An arginine on a loop near the start of the target's chain marked one end of this binding site, which continued along a strand and a neighbouring helix. The target was a PDZ domain-containing protein from Pseudomonadota, possibly just one domain of it, and the binder was a nanobody. All structures and binding changes here were computed, not observed.

Target: MQQRLGIGFEFSKKTTGAHVLQVEQQSIAESAGLQAGVVILEMAGSTLKESNDVIDAVKRQAPGTWLPLKVMREGMITEIIAKFPPLAK

Starting nanobody, numbered sequentially rather than by an antibody scheme: QVQLVESGGGLVQAGGSLRLACIASGRTSRLKVMAWFRQAPGKEREFVAAINWSDGRTYYGESVKGRFTISRDNAKNTVYLQMNRLKPEDTAVYFCAARVIFYDSDNNESDYNFWGQGTQVTVSS

Predicted starting complex, target first:
């Protein structure tokens, strides 16, 4: 199964981040506490500069590893962890 | 609303080439990604290729990498699939798909909101 975080988003240079619009039920994103309305600013310590950065970060994430996200919610910046499960048999 | 219409399908001998086109119409100003999927008889629909509408970055399924090329013409709201060195295993109905938001992957068919009717590609041995 191809790894995914489970988000739909918009990206705008004005707002500098991935604006989460949708979070899939029972996804890694949901388990990490992402919600619609959150802005993801960094993934794995790297500032998101364009929409492809999100896809690239997820593709680079090995199964069974953790992906730190810097997020902004209601003007407050926090860090959350997206935990990617090990490969299923 | 976005409408997608595929063309360019047909019958071709193994080793041959075909070029598919998908023209988007309607509210196309917000298109973010366009993609091709295919479905062979008795199989699940399979991701073929995708292209980011704004920057032209491409993604390919493993079975077609190196043989197929996805491209776009933003002025014509058209995406193309150049299929080279075709094999009988490439026989399928090819579907154009589009979405108006980004997702964190390109190959999940459930993330695509707009679909064409499909065009048949048949590769004879």
């Amino acid at each position: 199964m191809q790894q995914r975080l489970g988000i739909g988003f918009e990206f705008s240079k004005k707002t500098t981040g991935a604006h989460v619009l949708q979070v899939e039920q029972q996804s890694i994103a949901e388990s990490a506490g992402l919600q619609a309305g959150v802005v993801i600013l960094e993934m794995a310590g790297s500032t998101l500069k364009e929409s492809n950065d999100v896809i690239d970060a997820v593709k680079r994430q090995a199964p069974g590893t953790w992906l730190p996200l810097k997020v902004m919610r209601e003007g407050m910046i926090t860090e959350i962890i997206a935990k990617f499960p090990p490969l299923a048999k | 609303q976005v409408q997608l219409v595929e063309s360019g399908g047909g019958l071709v001998q193994a080793g041959g080439s075909l070029r598919l086109a998908c023209i988007a119409s309607g509210r196309t100003s917000r298109l973010k990604v366009m993609a091709w999927f295919r479905q062979a008889p008795g199989k699940e629909r399979e991701f073929v290729a995708a292209i980011n509408w704004s920057d032209g970055r491409t993604y390919y399924g493993e079975s077609v990498k190196g043989r197929f090329t996805i491209s776009r013409d933003n002025a014509k709201n058209t995406v193309y699939l150049q299929m080279n060195r075709l094999k009988p295993e490439d026989t399928a109905v090819y579907f154009c798909a589009a979405r108006v938001i980004f997702y964190d992957s390109d190959n999940n068919e459930s993330d695509y909101n707009f679909w064409g009717q499909g065009t048949q590609v048949t590769v004879s041995s």

The nanobody's CDR3 loop ran past that arginine, Arg4, and along the target's strand at Ile7 to Glu10. CDR2 faced the helix around the target's Asn52, while Lys32 in CDR1 paired with the target's Glu10. Each trial started from the working design, the best so far. Below, replaced residues belong to the binder and their partners to the target.

The first trial was Asp55→Ser in CDR2, where the aspartate hydrogen-bonded to the target's Asn52 and sat near Glu50. Introducing serine raised the predicted affinity, and this became the working design. The hydrogen bond survived, so the gain probably came from removing a negative charge beside another.

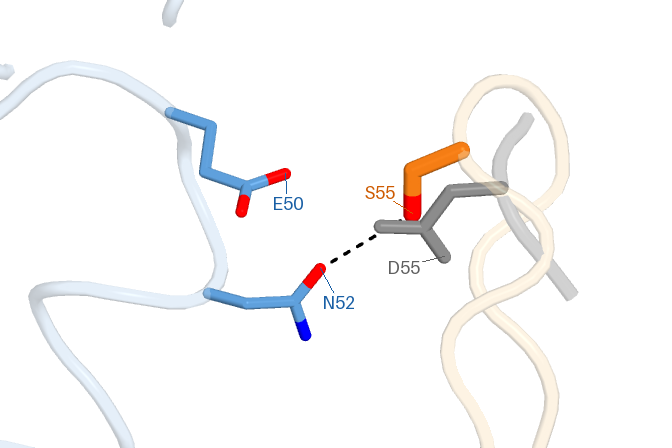
Asp55→Ser beside the target's Glu50 and Asn52, with the old side chain gray, the new one orange and target residues blue. The close-ups each come from a single predicted structure, whose polar contacts are dashed; some don't hold up in repeat predictions, and the text doesn't count them.

Next came Phe102→Gln in CDR3. The phenylalanine paired backbones with Phe9 and rested against Phe9, Glu10 and Ser51. Here the replacement sharply lowered predicted binding. No reliable complex emerged, perhaps because a flexible polar chain could not cover the surface the ring had covered.

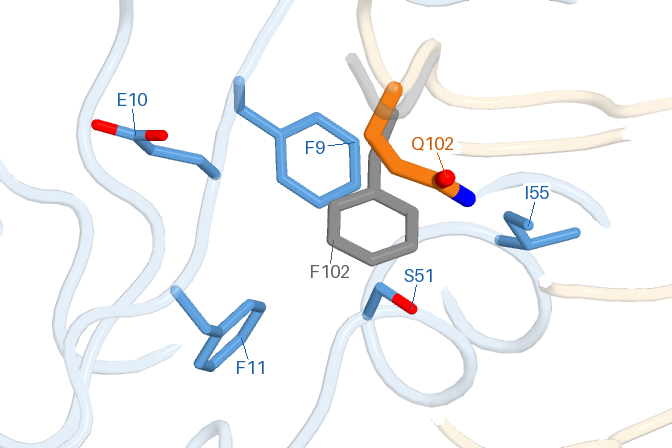
Phe102→Gln near the target's Phe9, Glu10 and Ser51.

Asp104→Asn altered a CDR3 residue that nestled against Arg4, Leu5 and Ile7 and hydrogen-bonded to the backbone of Leu5, Gly6 and Ile7. With asparagine in place, predicted binding fell steeply, and the nanobody had no dependable position. The side chains are nearly the same size, which suggested that the loop needed a carboxylate to accept hydrogen bonds from its backbone NH groups.

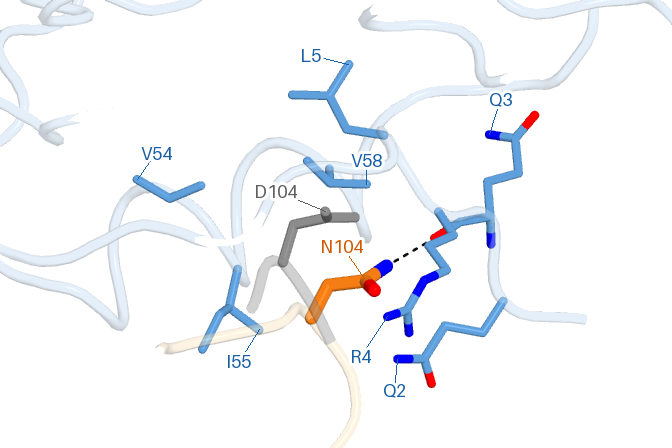
Asp104→Asn near the target's Arg4, Leu5 and Val54.

The following trial combined Val100→Thr, Phe102→Tyr and Asp106→Thr in CDR3. Val100 had no lasting contact, Phe102 lay against the Phe9 strand, and Asp106 grazed Ile55. Introducing the three raised the predicted affinity, and all were carried forward. Tyrosine preserved the ring's contacts, while Thr100 brushed Glu10 and Thr106 brushed Ile55. Elsewhere, the binder's Asp111 no longer crowded Glu24's like charge, though its Tyr59 let go of Asp56 and Lys59. No single replacement could be credited.

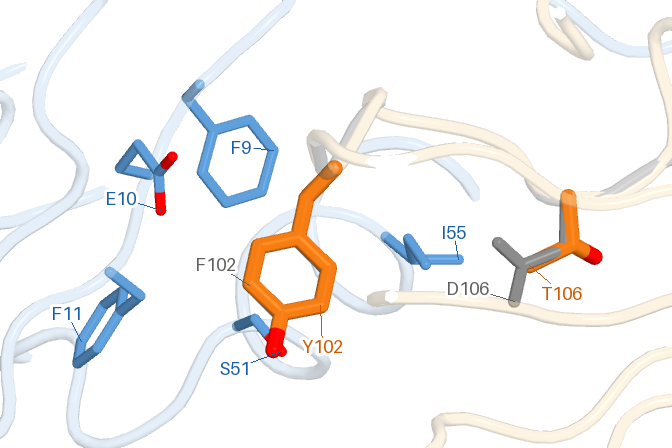
Phe102→Tyr and Asp106→Thr near the target's Phe9, Glu10, Ser51 and Ile55.

Arg30→Ser and Lys32→Arg in CDR1 then accompanied Asp104→Trp. Arg30 had no regular partner, Lys32 formed a salt bridge with Glu10, and Asp104 held the Leu5 loop. Here modelled binding dropped greatly, leaving no trustworthy arrangement. Losing the carboxylate was the likeliest cause, although the CDR1 changes may have contributed.

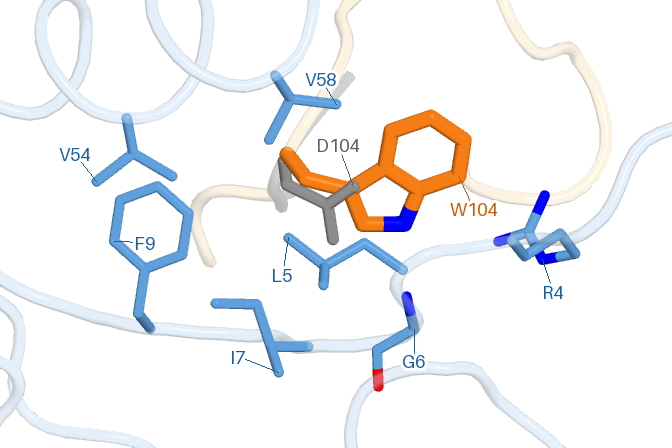
Asp104→Trp beside the target's Arg4, Leu5, Gly6 and Ile7.

Another trial joined Asn52→Gly in CDR2 with Tyr102→His and Asp104→Leu. The binder's Asn52 hydrogen-bonded to the target's Ser51 and Asn52, Tyr102 covered Phe9, and Asp104 gripped the loop backbone. With these in place, predicted binding fell a long way and the docking was uncertain. Neither leucine nor glycine offers side-chain hydrogen bonds, so several losses may have added up.

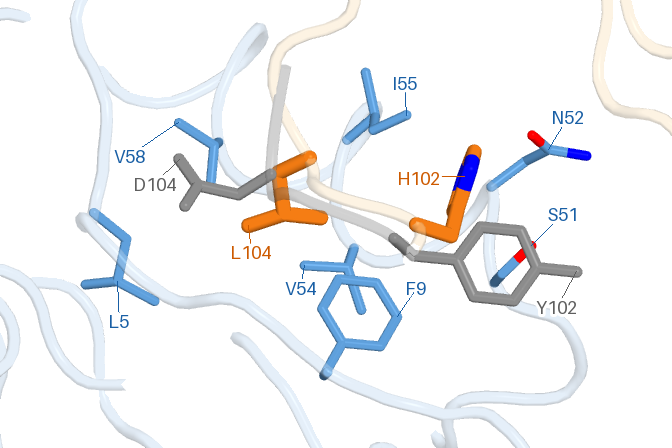
Asp104→Leu and Tyr102→His, overlaid on the earlier pose, near the target's Leu5, Phe9 and Ser51.

Lys32→His, Arg57→Ser and Asn108→Gln touched every CDR. Lys32 paired with Glu10, Arg57 leaned on the target's Asn52 and formed a salt bridge with Asp56, and Asn108 skimmed Arg4. Introducing the set greatly lowered the predicted affinity. No convincing complex formed, plausibly because both positive partners for the target's acidic residues went at once.

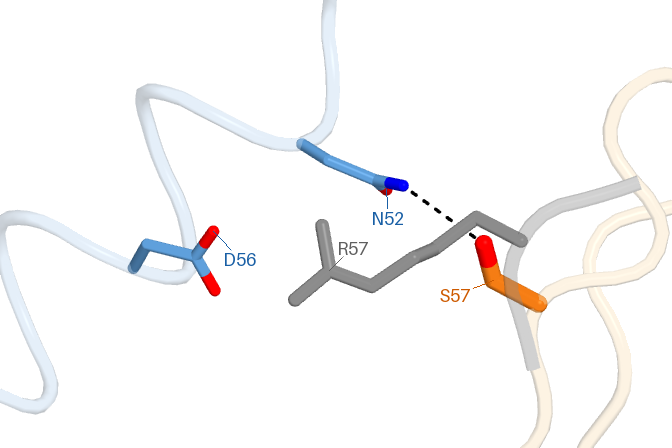
Arg57→Ser beside the target's Asn52 and Asp56.

Met34→Thr changed a CDR1 residue with no consistent target contact. Here the replacement raised predicted binding and joined the working design. Threonine made no steady contact either, and the binder's Asp111 returned to the vicinity of Glu24, so the contacts did not explain the gain.

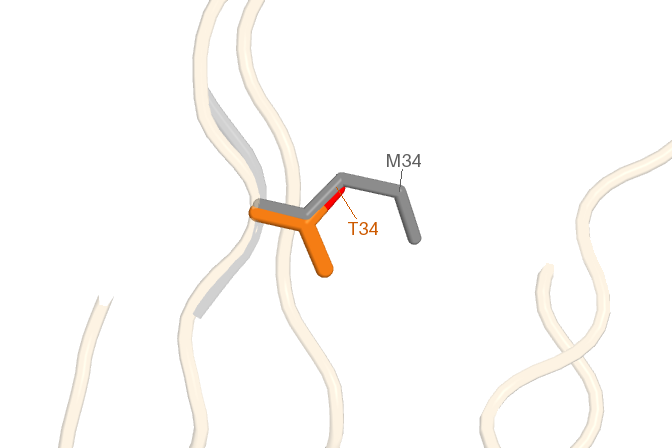
Met34→Thr, with no target residue close enough to draw.

Next were Ser55→Asn, Tyr59→Ile and Ser105→Ile. Ser55 and Tyr59 in CDR2 both hydrogen-bonded to the target's Asn52, Tyr59 also lay on Ile55, and Ser105 in CDR3 hydrogen-bonded to Arg4. With all three in place, computed binding fell heavily, and the placement was unresolved. Both isoleucines removed hydroxyls facing polar partners, a possible but untested cause.

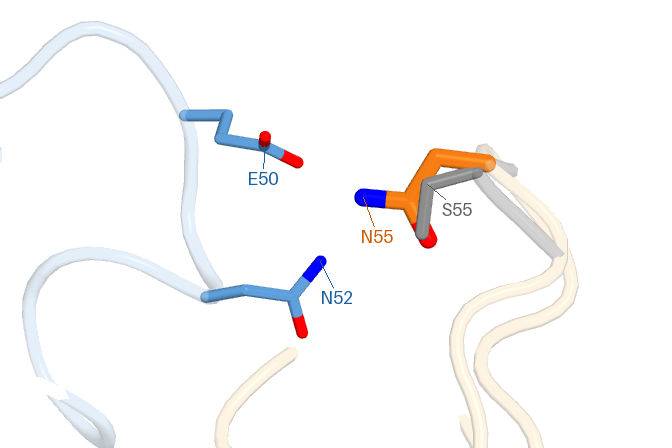
Ser55→Asn, overlaid on the earlier pose, beside the target's Glu50 and Asn52.

Ser55→Lys and Tyr59→Gly came with Tyr103→Arg. The first two residues held the helix as before, while Tyr103 in CDR3 lay over Ile7 and Gly8 and hydrogen-bonded to Gln22. Introducing them lowered the predicted affinity substantially. Lys55 reached Glu50, and Arg103 retained the tyrosine's contacts while adding a salt bridge to Glu24 and a hydrogen bond to Ile7's backbone. However, Gly59 lost hold of the helix, Arg103 approached the positive Arg4, and the binder's Arg57 neared Lys59. Lost packing and charge repulsion probably outweighed the additions.

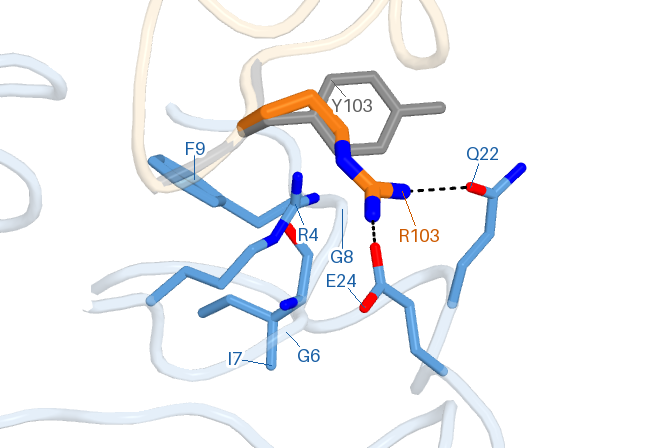
Tyr103→Arg among the target's Arg4, Ile7, Gly8, Gln22 and Glu24.

Arg99→Pro altered a residue at the base of CDR3 that had no persistent target contact. Here proline raised predicted binding and was kept. It had no regular partner either, but the binder's Lys32 regained a lapsed salt bridge with Glu10, and its Tyr59 shifted from the target's Asn52 to Asp56. Proline restricts the backbone and may have steadied CDR3 in a useful shape.

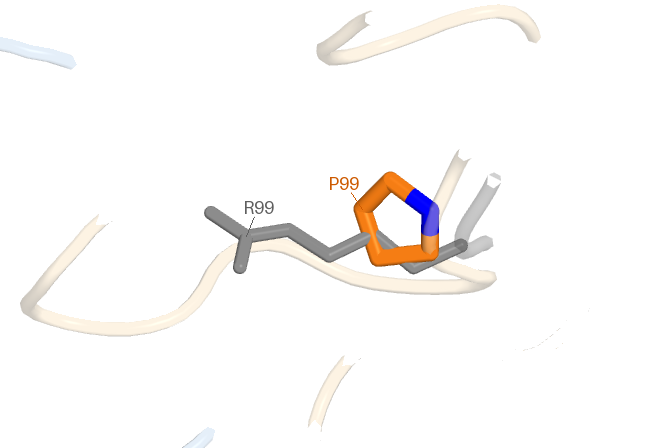
Arg99→Pro, with no target residue near enough to show.

Asp104→Phe returned to the residue bonded to the Leu5 loop. With phenylalanine in place, predicted binding fell drastically, without a credible pose. The ring offered bulk but no acceptor for the backbone NH groups, consistent with a need for the carboxylate.

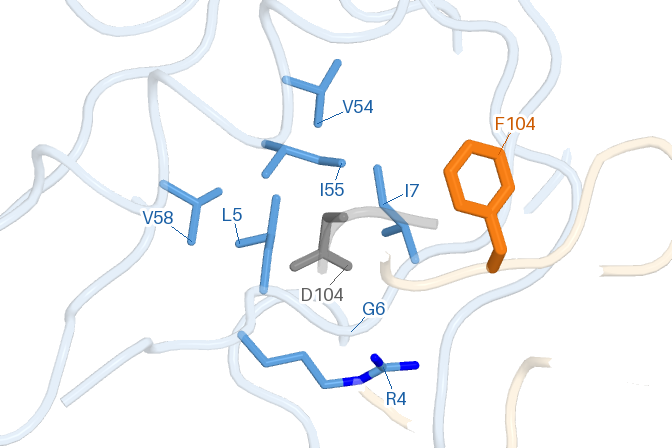
Asp104→Phe, overlaid on the earlier pose, against the target's Arg4, Leu5, Gly6 and Ile7.

Tyr102→Gln replaced the ring resting on Phe9, Glu10 and Ser51. Introducing glutamine lowered the predicted affinity, though less severely than in the earlier design. It kept the backbone pairing and packing with Phe9 and hydrogen-bonded to Ser51, but no longer lay against Glu10, whose salt bridge with the binder's Lys32 also vanished. Both glutamine trials suggested that a broad ring suited this spot better.

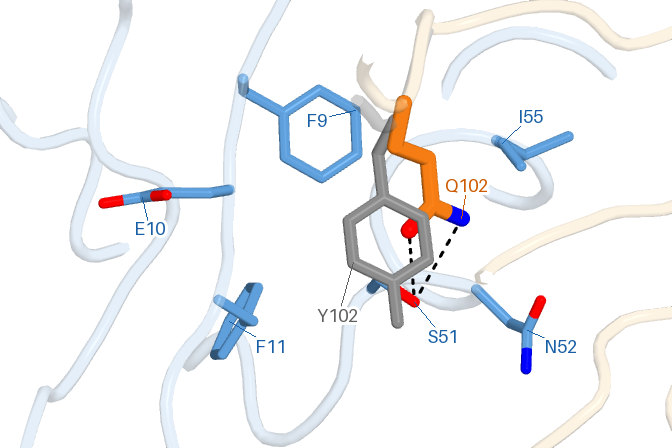
Tyr102→Gln near the target's Phe9, Glu10 and Ser51.

Ser105→Gly removed a hydroxyl bonded to Arg4. Here predicted binding held roughly steady, and the working design kept its serine. Glycine only brushed Gln2 and Ile55, and the binder's Asn108 slipped off Arg4, so these contacts apparently contributed little.

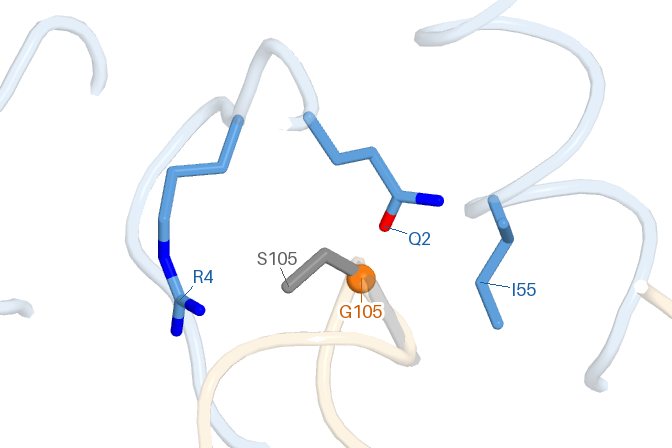
Ser105→Gly near the target's Gln2, Arg4 and Ile55.

Tyr103→Asp changed the residue lying over Gly8 and bonded to Gln22. With aspartate in place, modelled binding fell sharply, and no pose could be trusted. A short acid probably could not span that strand surface, and Glu24 may have repelled it.

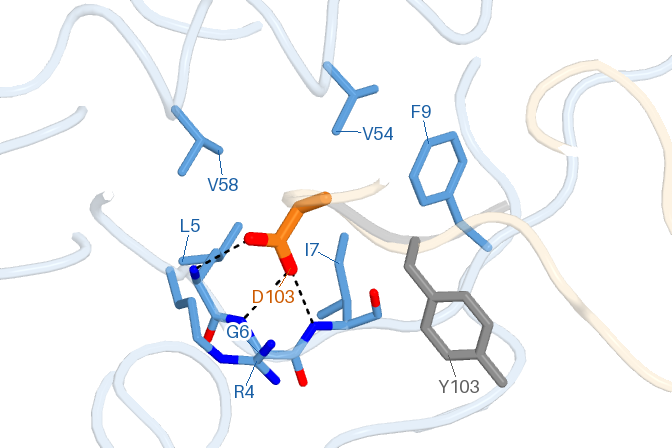
Tyr103→Asp near the target's Arg4, Ile7 and Phe9.

Asp104→Leu, Ser105→Phe and Asp111→Phe were then combined in CDR3. Asp104 held the loop backbone, Ser105 bonded to Arg4, and Asp111 formed a salt bridge with Arg4 while lying near Glu24. Introducing them greatly lowered the predicted affinity, leaving the complex ill-defined. Hydrophobic side chains probably suited this polar corner poorly, though losing Asp104 alone could have sufficed.

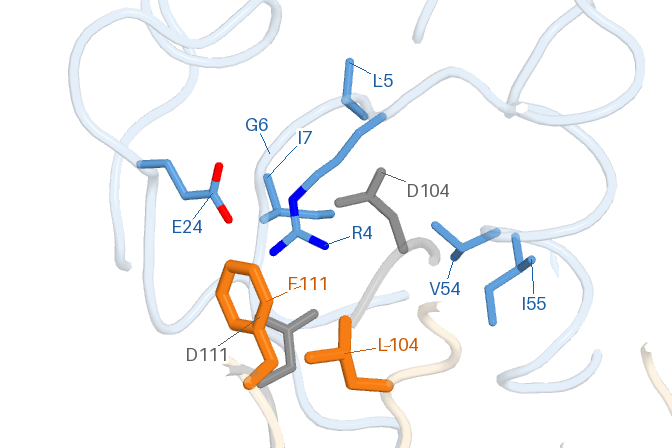
Asp104→Leu and Asp111→Phe, overlaid on the earlier pose, near the target's Arg4, Leu5, Ile7 and Glu24.

The best design overall carried Met34→Thr, Asp55→Ser, Arg99→Pro, Val100→Thr, Phe102→Tyr and Asp106→Thr. It was predicted to bind far better than the start, with a confidently modelled interface.

Final nanobody: QVQLVESGGGLVQAGGSLRLACIASGRTSRLKVTAWFRQAPGKEREFVAAINWSSGRTYYGESVKGRFTISRDNAKNTVYLQMNRLKPEDTAVYFCAAPTIYYDSTNNESDYNFWGQGTQVTVSS

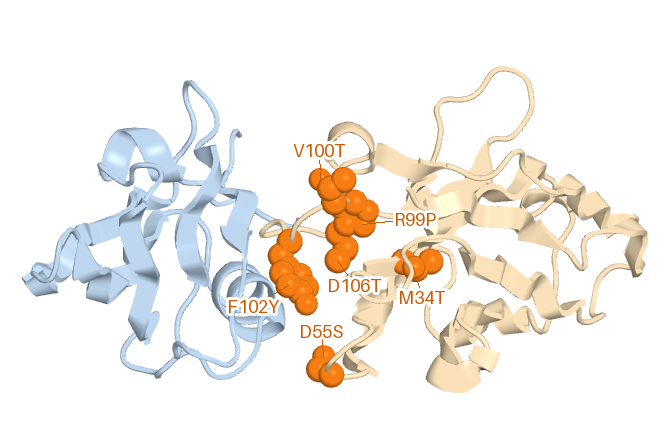
The final complex, with the target pale blue, the binder pale orange and side chains that differ from the start as orange spheres.

Above all, the predictions favored aspartate at binder position 104, facing the target's Leu5 to Ile7 backbone, where even asparagine was a poor substitute. They favored an aromatic ring at 102 against Phe9, tyrosine over aspartate at 103, and a small neutral residue at 55 beside Glu50. Threonine at 34 and proline at 99 helped without steady contacts, while position 105 tolerated glycine.

The binder's Lys32, Arg57, Tyr59 and Asp111 looked worth keeping for their contacts with the target's Glu10, helix and Arg4, although they were only changed in combinations. Ile101, resting on the target's Gly8, Leu21 and Gln22, went untested. The predictions argued against giving up the carboxylate at 104, trading the rings at 102 and 103 for smaller polar side chains, or placing an acid at 55.